Nanobody design against a bacterial TIGR04076 family protein

The target is a bacterial protein of the TIGR04076 family, or possibly one domain of it. Its site spans helices, strands and loops, mixing many acidic side chains with a few lysines and some hydrophobic surface.

Target sequence: MRDLKVEVVEVKERCGARHKVGDTFYIRGEGTIEIPAGKRACIFALNSLFPFLTTKQREDELPDDDWIAETELLTCPDPKGVLFKVVPLK

Starting nanobody (VHH) binder: QVQLQESGGGLVQPGSSLRLSCAASGFTFDKFEMHWVRQAPGKGPEWVSIIRSDGSRANYATSVKGRFSISRDNPSKTLYLQMNSLRPEDSAVYYCARSPGVSRSRPHSPRSYDYRGQGTQVTVSS

Co-folded model of the target and the binder:
Amino acid sequence: MRDLKVEVVEVKERCGARHKVGDTFYIRGEGTIEIPAGKRACIFALNSLFPFLTTKQREDELPDDDWIAETELLTCPDPKGVLFKVVPLK
Amino acid sequence: QVQLQESGGGLVQPGSSLRLSCAASGFTFDKFEMHWVRQAPGKGPEWVSIIRSDGSRANYATSVKGRFSISRDNPSKTLYLQMNSLRPEDSAVYYCARSPGVSRSRPHSPRSYDYRGQGTQVTVSS
Repeated sequence: MRDLKVEVVEVKERCGARHKVGDTFYIRGEGTIEIPAGKRACIFALNSLFPFLTTKQREDELPDDDWIAETELLTCPDPKGVLFKVVPLK
Repeated sequence: QVQLQESGGGLVQPGSSLRLSCAASGFTFDKFEMHWVRQAPGKGPEWVSIIRSDGSRANYATSVKGRFSISRDNPSKTLYLQMNSLRPEDSAVYYCARSPGVSRSRPHSPRSYDYRGQGTQVTVSS
């Protein structure tokens, strides 16, 4: 099970939580999140990501054609909001 | 402004190979997964291949697996599709594309697209 890096790679129009490109947080171990000091993460964005996070942590165990294994880019619930890149750490 | 420009298509005989290129600009190319899609006359778009932002993992439609190879060169912001053992049914306009990302709910396809170029024509005639 690998830790994850979650990075904002695009803000399509605007974000009410004021996320900016480059904002980063981490998923560590089982069920923990590390947000760098002085930063914050939108709870609605986190809610949209949570169904995929632990499965993404185990992507090496997934079938090659599993859509979670194929995908790095996830959006927040606002279609004009934030685009996150979610990748395992080495 | 996001721009994608495909090149490398042509008219070839069955069994031939072609290498397509896609020049990208207007976004941080190395942060985005990229796709190839194709569209034959009178048909809807067909997903062909995906590659991760760092090139570490790729996948293919069943119809092209084993014959096509996707790759990328992030320093030059270029995406490639090597097409081997071409068949007449591979004839189409080929587009490189950038994913809009997927949402919380399972999407119709993780292969939907918000940007693609003008395309490059591939014609395989027997």

The site includes the target's stretch from Glu70 to Thr75, the hydrophobic Val9, Trp67 and Leu83, and the acidic Glu10, Glu59, Asp60 and Asp64. Numbering is sequential along each chain and follows no antibody scheme, and all mutations are in the binder. Structures and outcomes alike are computed rather than measured, so read every effect on binding as a prediction.

1. Problem: How does the starting design respond to mutating arginine 57 to histidine in CDR2 and arginine 98 to tyrosine in CDR3? Solution: It is predicted to bind far worse, so the start remains the running best. Arg57 only grazes the target, whereas Arg98 forms a salt bridge with target Glu10. Losing that bridge is a plausible cause, but the variant cannot be placed reliably.

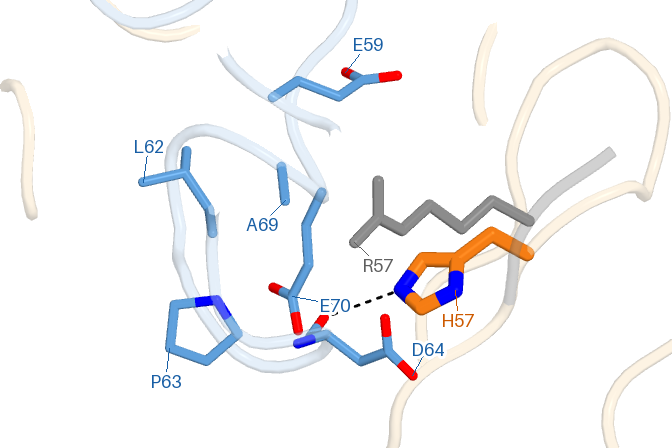
Arginine 57 to histidine near target Glu59, Pro63, Asp64 and Ala69, with the old side chain gray, the new one orange and target residues blue. These views use one predicted model apiece and draw its polar contacts as dashes; some don't hold up in repeat predictions, and the text doesn't count them.

2. Problem: What follows from combining aspartate 30 to methionine in CDR1, serine 53 to methionine and arginine 57 to lysine in CDR2, and serine 99 to glycine in CDR3? Solution: The variant scores far below the running best and is dropped. Of the original residues, Ser53 is the most engaged, hydrogen bonding to target Glu72 and Lys85. Methionine adds bulk and lacks the hydroxyl, which may matter, though four mutations and an uncertain pose leave the cause open.

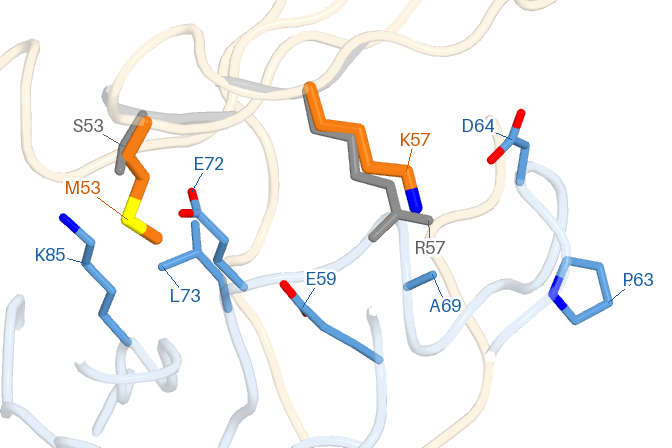
Arginine 57 to lysine and serine 53 to methionine, overlaid on the earlier pose near target Glu59, Glu72 and Lys85.

3. Problem: What does arginine 98 to proline in CDR3 do alone? Solution: The design is less likely to bind, by the model, and Arg98 stays. No dependable pose emerges, but proline cannot replace the salt bridge to target Glu10. This suggests that the positive charge is useful, although proline could also distort the base of the loop.

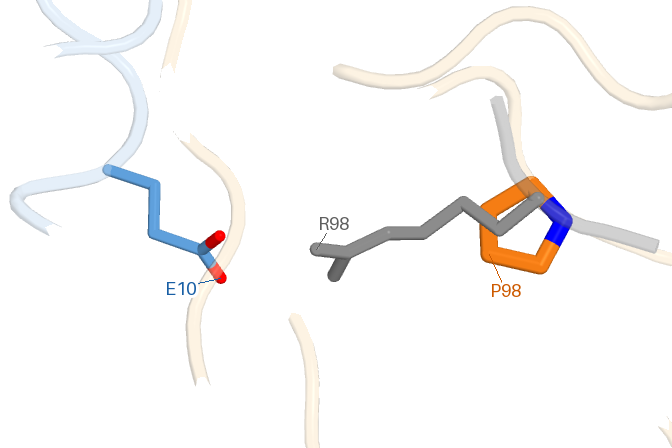
Arginine 98 to proline, overlaid on the earlier pose beside target Glu10.

4. Problem: How does arginine 52 to tyrosine in CDR2 fare? Solution: It scores below the running best and is set aside. Arg52 forms a salt bridge with target Glu59, hydrogen bonds to the backbone of target Ala69 and rests against target Glu72. The variant's position is uncertain, but a neutral, rigid ring probably cannot do all these jobs.

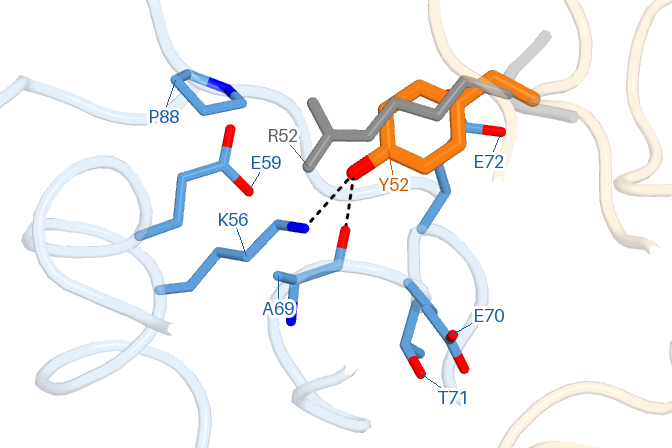
Arginine 52 to tyrosine among target Lys56, Glu59, Ala69 and Glu72.

5. Problem: What is the effect of proline 110 to threonine in CDR3? Solution: Predicted binding is about the same, and the running best stands. Neither residue keeps a lasting contact with the target, which probably explains why the exchange matters so little.

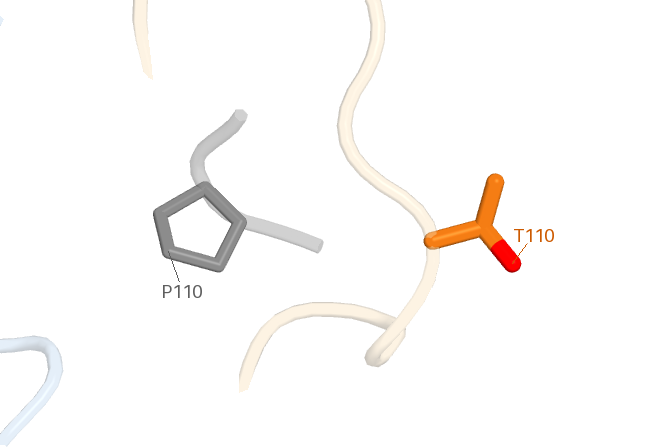
Proline 110 to threonine, with the old binder overlaid on the new pose and no target residue close enough to draw.

6. Problem: What happens with proline 107 to methionine, also in CDR3? Solution: The variant scores about level with the running best, so Pro107 stays. Proline lies against target Trp67, while methionine only brushes that ring and target Pro51 and Phe52. Binder Arg104 gains packing with target Pro51, so small gains and losses may cancel.

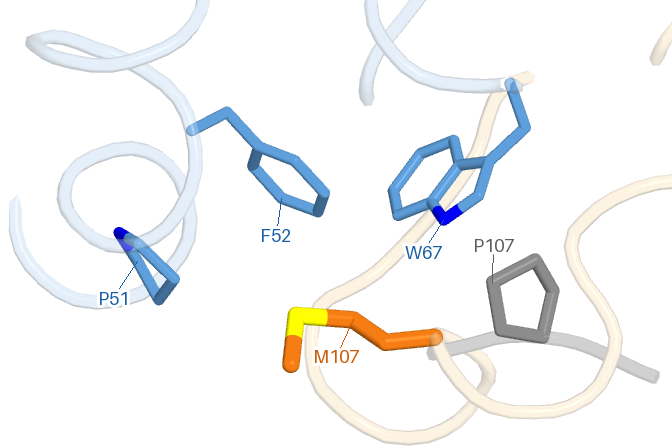
Proline 107 to methionine near target Pro51, Phe52 and Trp67.

7. Problem: How does glutamate 33 to glutamine in CDR1 affect the design? Solution: The modelled interface improves, making this the running best. Glu33 hydrogen bonds to the backbone of target Glu72 but brings a negative charge close to that acid. Gln33 keeps the bond, adds one to the backbone of target Glu70, and shifts its packing from target Leu73 to Thr71 and Glu72. The amide probably helps by removing repulsion and supplying a hydrogen bond donor.

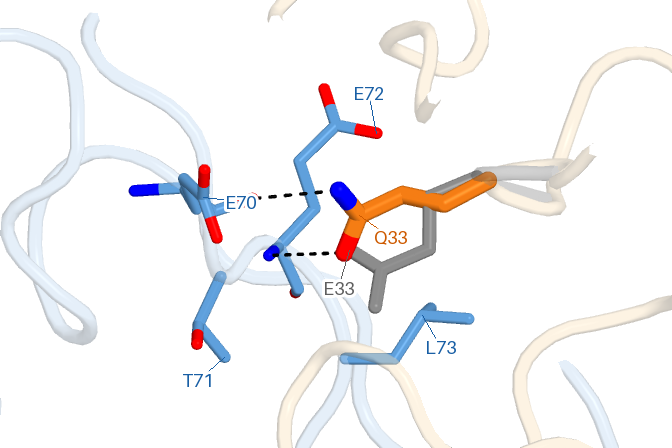
Glutamate 33 to glutamine beside target Glu70, Thr71, Glu72 and Leu73.

8. Problem: At the same position, what does glutamine 33 to leucine do? Solution: The variant is predicted to bind worse, and Gln33 is retained. Leucine still sits against target Thr71 and Glu72 but makes neither hydrogen bond to the target backbone. Neutrality and packing therefore seem to supply only part of what this position needs.

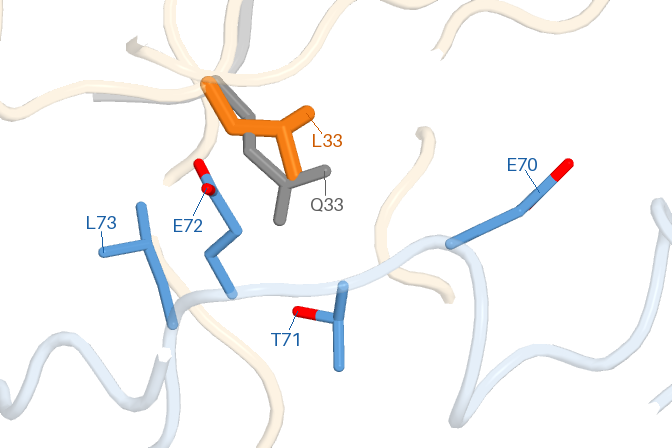
Glutamine 33 to leucine beside target Glu70, Thr71, Glu72 and Leu73.

9. Problem: What comes of pairing lysine 31 to asparagine in CDR1 with serine 99 to glutamate in CDR3? Solution: The pair scores far above the running best, and both mutations are carried forward. Asn31 stays against target Val9 but gives up lysine's salt bridge with target Glu7. Glu99 packs against target Leu73, which serine only skimmed, and the backbone of binder Asp30 gains a hydrogen bond to target Lys85. However, binder Val102 loses its packing with target Leu74, and binder Asp114 nears the like-charged target Glu10. These mixed changes do not explain so large a gain, and neither mutation can be credited alone.

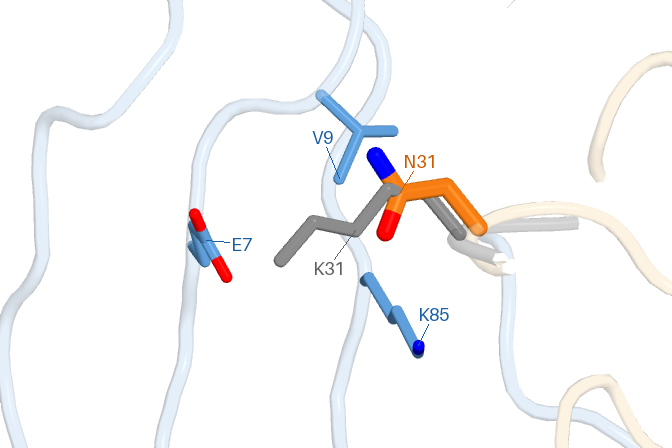
Lysine 31 to asparagine near target Glu7, Val9 and Lys85.

10. Problem: How do proline 100 to threonine and glycine 101 to tyrosine fare together in CDR3? Solution: The modelled interface deteriorates sharply, and neither is kept. Thr100 meets target Leu83, while Tyr101 leans on target Thr71 and pairs its backbone with that of target Thr75. Meanwhile, binder Val102 loses its backbone hydrogen bonds to target Leu73 and Thr75, and binder Glu99 loses its packing. The new contacts apparently cannot make up for disturbing the original pairing with the target strand.

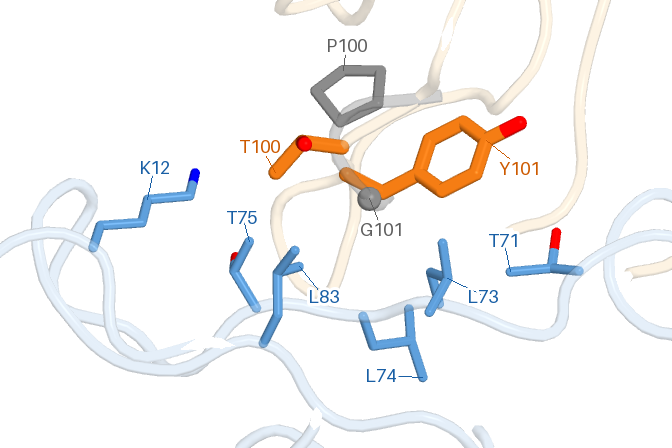
Glycine 101 to tyrosine and proline 100 to threonine near target Thr71, Leu73, Thr75 and Leu83.

11. Problem: What results from serine 53 to asparagine and arginine 57 to lysine in CDR2, plus histidine 108 to tyrosine and arginine 111 to asparagine in CDR3? Solution: By the model, this variant is far less likely to bind, and it is dropped. In the running best, Ser53 bonds to target Glu72 and Lys85, Arg57 now pairs with target Asp60, His108 grazes target Trp67, and Arg111 pairs with target Glu70. Several polar contacts are thus at risk, but without a trustworthy pose the cause stays unresolved.

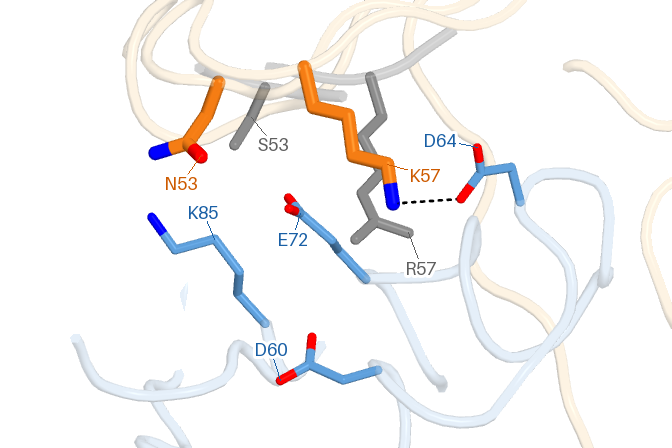
Serine 53 to asparagine and arginine 57 to lysine near target Asp60, Asp64, Glu72 and Lys85.

12. Problem: What is the outcome of arginine 52 to proline in CDR2 with glycine 101 to serine in CDR3? Solution: Binding is predicted to be far worse, leaving the running best unchanged. Proline can supply neither Arg52's salt bridge to target Glu59 nor its hydrogen bond to target Ala69. Serine might also crowd the target strand that Gly101 lightly touches. Both explanations are tentative because the variant finds no convincing placement.

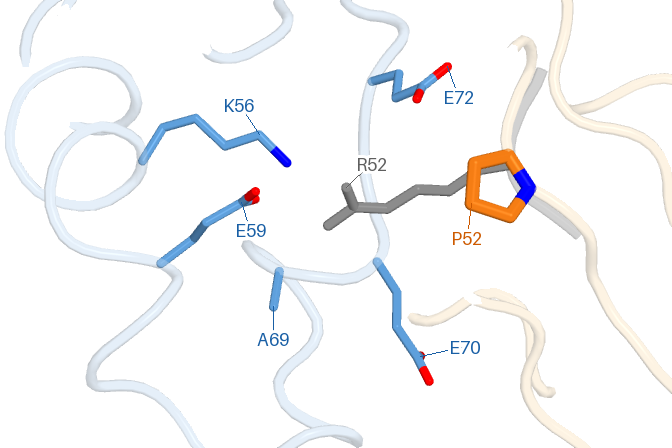
Arginine 52 to proline among target Lys56, Glu59, Ala69 and Glu72.

13. Problem: How does a charge reversal in CDR3, glutamate 99 to arginine, turn out? Solution: It scores below the running best, so Glu99 remains. Arg99 exchanges packing against target Leu73 for packing and a hydrogen bond with target Thr71. Elsewhere, target Glu10 loses its salt bridge with binder Arg98, along with its proximity to binder Asp114. The lost bridge and Leu73 contact may outweigh the gains.

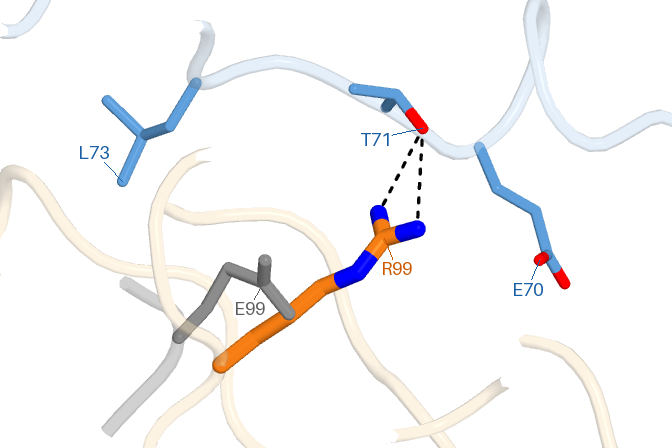
Glutamate 99 to arginine near target Glu70, Thr71 and Leu73.

14. Problem: What happens when aspartate 54 to histidine in CDR2 joins proline 100 to arginine, arginine 104 to proline and serine 105 to tyrosine in CDR3? Solution: The design is predicted to bind better and becomes the running best. His54 removes a negative charge near target Glu72, and the Arg100 backbone hydrogen bonds to target Lys12. Pro104 keeps the contact with target Ser48 and adds target Leu74. Tyr105 lies against target Ser48 and Pro77, where serine made no lasting contact. Less repulsion and broader packing are plausible reasons, though no mutation's share is isolated.

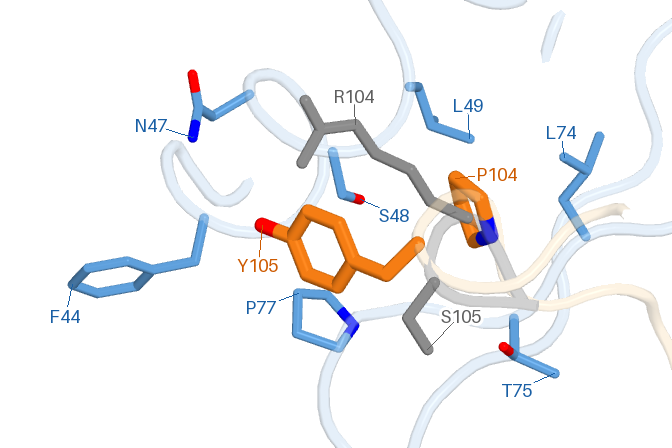
Arginine 104 to proline and serine 105 to tyrosine near target Ser48, Leu74 and Pro77.

15. Problem: How does the design respond to arginine 57 to glutamine in CDR2 with arginine 98 to threonine in CDR3? Solution: Its modelled interface deteriorates greatly, and both arginines stay. By now Arg57 forms salt bridges with target Asp60 and Asp64, while Arg98 pairs with target Glu10. Gln57 merely brushes target Glu59, and Thr98 has no steady partner. Losing charge pairing at two acidic patches is the likely explanation.

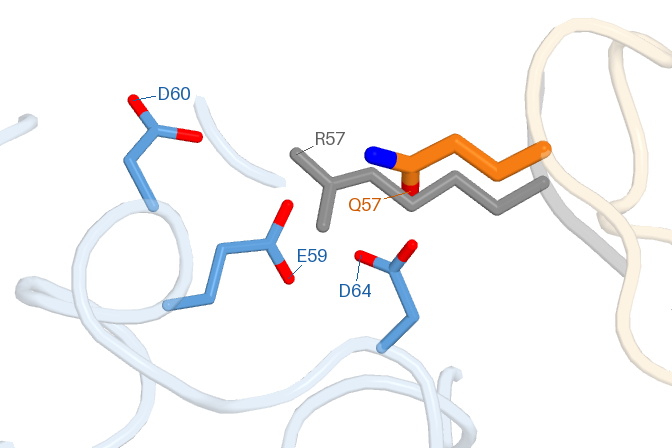
Arginine 57 to glutamine near target Glu59, Asp60 and Asp64.

16. Problem: What do arginine 52 to asparagine in CDR2 and glycine 101 to methionine in CDR3 do together? Solution: The variant scores far below the running best and is discarded. The shorter, neutral Asn52 loses the bonds to target Glu59 and Ala69 and hardly reaches target Glu72. Met101 packs against target Leu73 and Leu83, but binder Phe32 loses its packing with the latter, and binder Gln33 loses its bond to the target Glu72 backbone. The missing arginine, crowding by methionine, or both could be responsible.

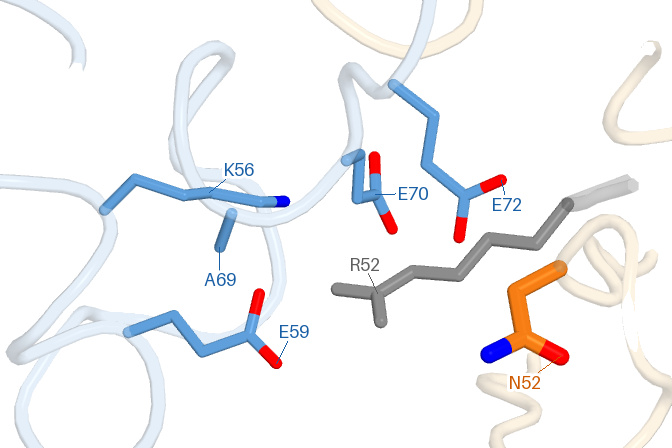
Arginine 52 to asparagine among target Lys56, Glu59, Ala69 and Glu72.

The overall best is the design from trial 14, which also carries the mutations of trials 7 and 9. It is predicted to bind far better than the start, and its interface is modelled with confidence.

Final sequence: QVQLQESGGGLVQPGSSLRLSCAASGFTFDNFQMHWVRQAPGKGPEWVSIIRSHGSRANYATSVKGRFSISRDNPSKTLYLQMNSLRPEDSAVYYCARERGVSPYRPHSPRSYDYRGQGTQVTVSS

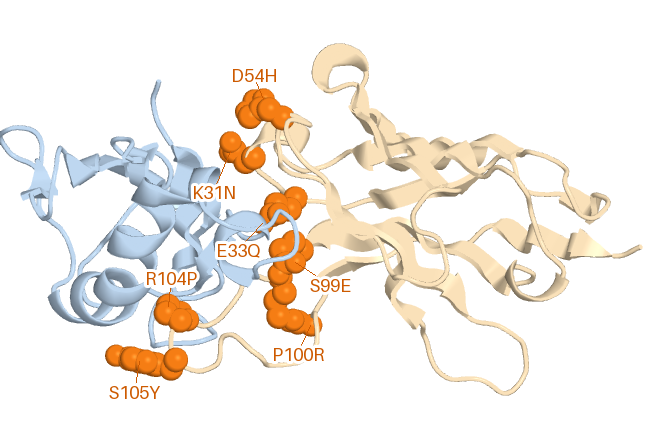
The whole final complex, with the target pale blue, the binder pale orange and side chains that differ from the start as orange spheres.

Against this target, the predictions favor arginines facing the acidic patches: binder Arg52 at target Glu59, Arg98 at target Glu10, Arg57 at target Asp60 and Asp64, and Arg111 at target Glu70. Single mutations support the first two, while the others rest on contacts and combined trials. Near target Glu72, they favor a neutral hydrogen bonding side chain, most clearly binder Gln33, with the small, polar Ser53 probably serving a similar role.

In CDR3, the favored design keeps Gly101 small and pairs the Val102 backbone with target Leu73 and Thr75. Binder Phe32, Glu99, Pro104, Tyr105 and Pro107 add packing against largely hydrophobic target surface. Binder Asn31 and Glu99 are favored as a pair, and His54, Arg100, Pro104 and Tyr105 as a group.

The predictions argue against replacing the binder's bridging arginines, placing an acid or a purely hydrophobic side chain at position 33, or putting arginine at position 99. Enlarging Gly101 also looks risky, although it is only ever changed alongside another residue.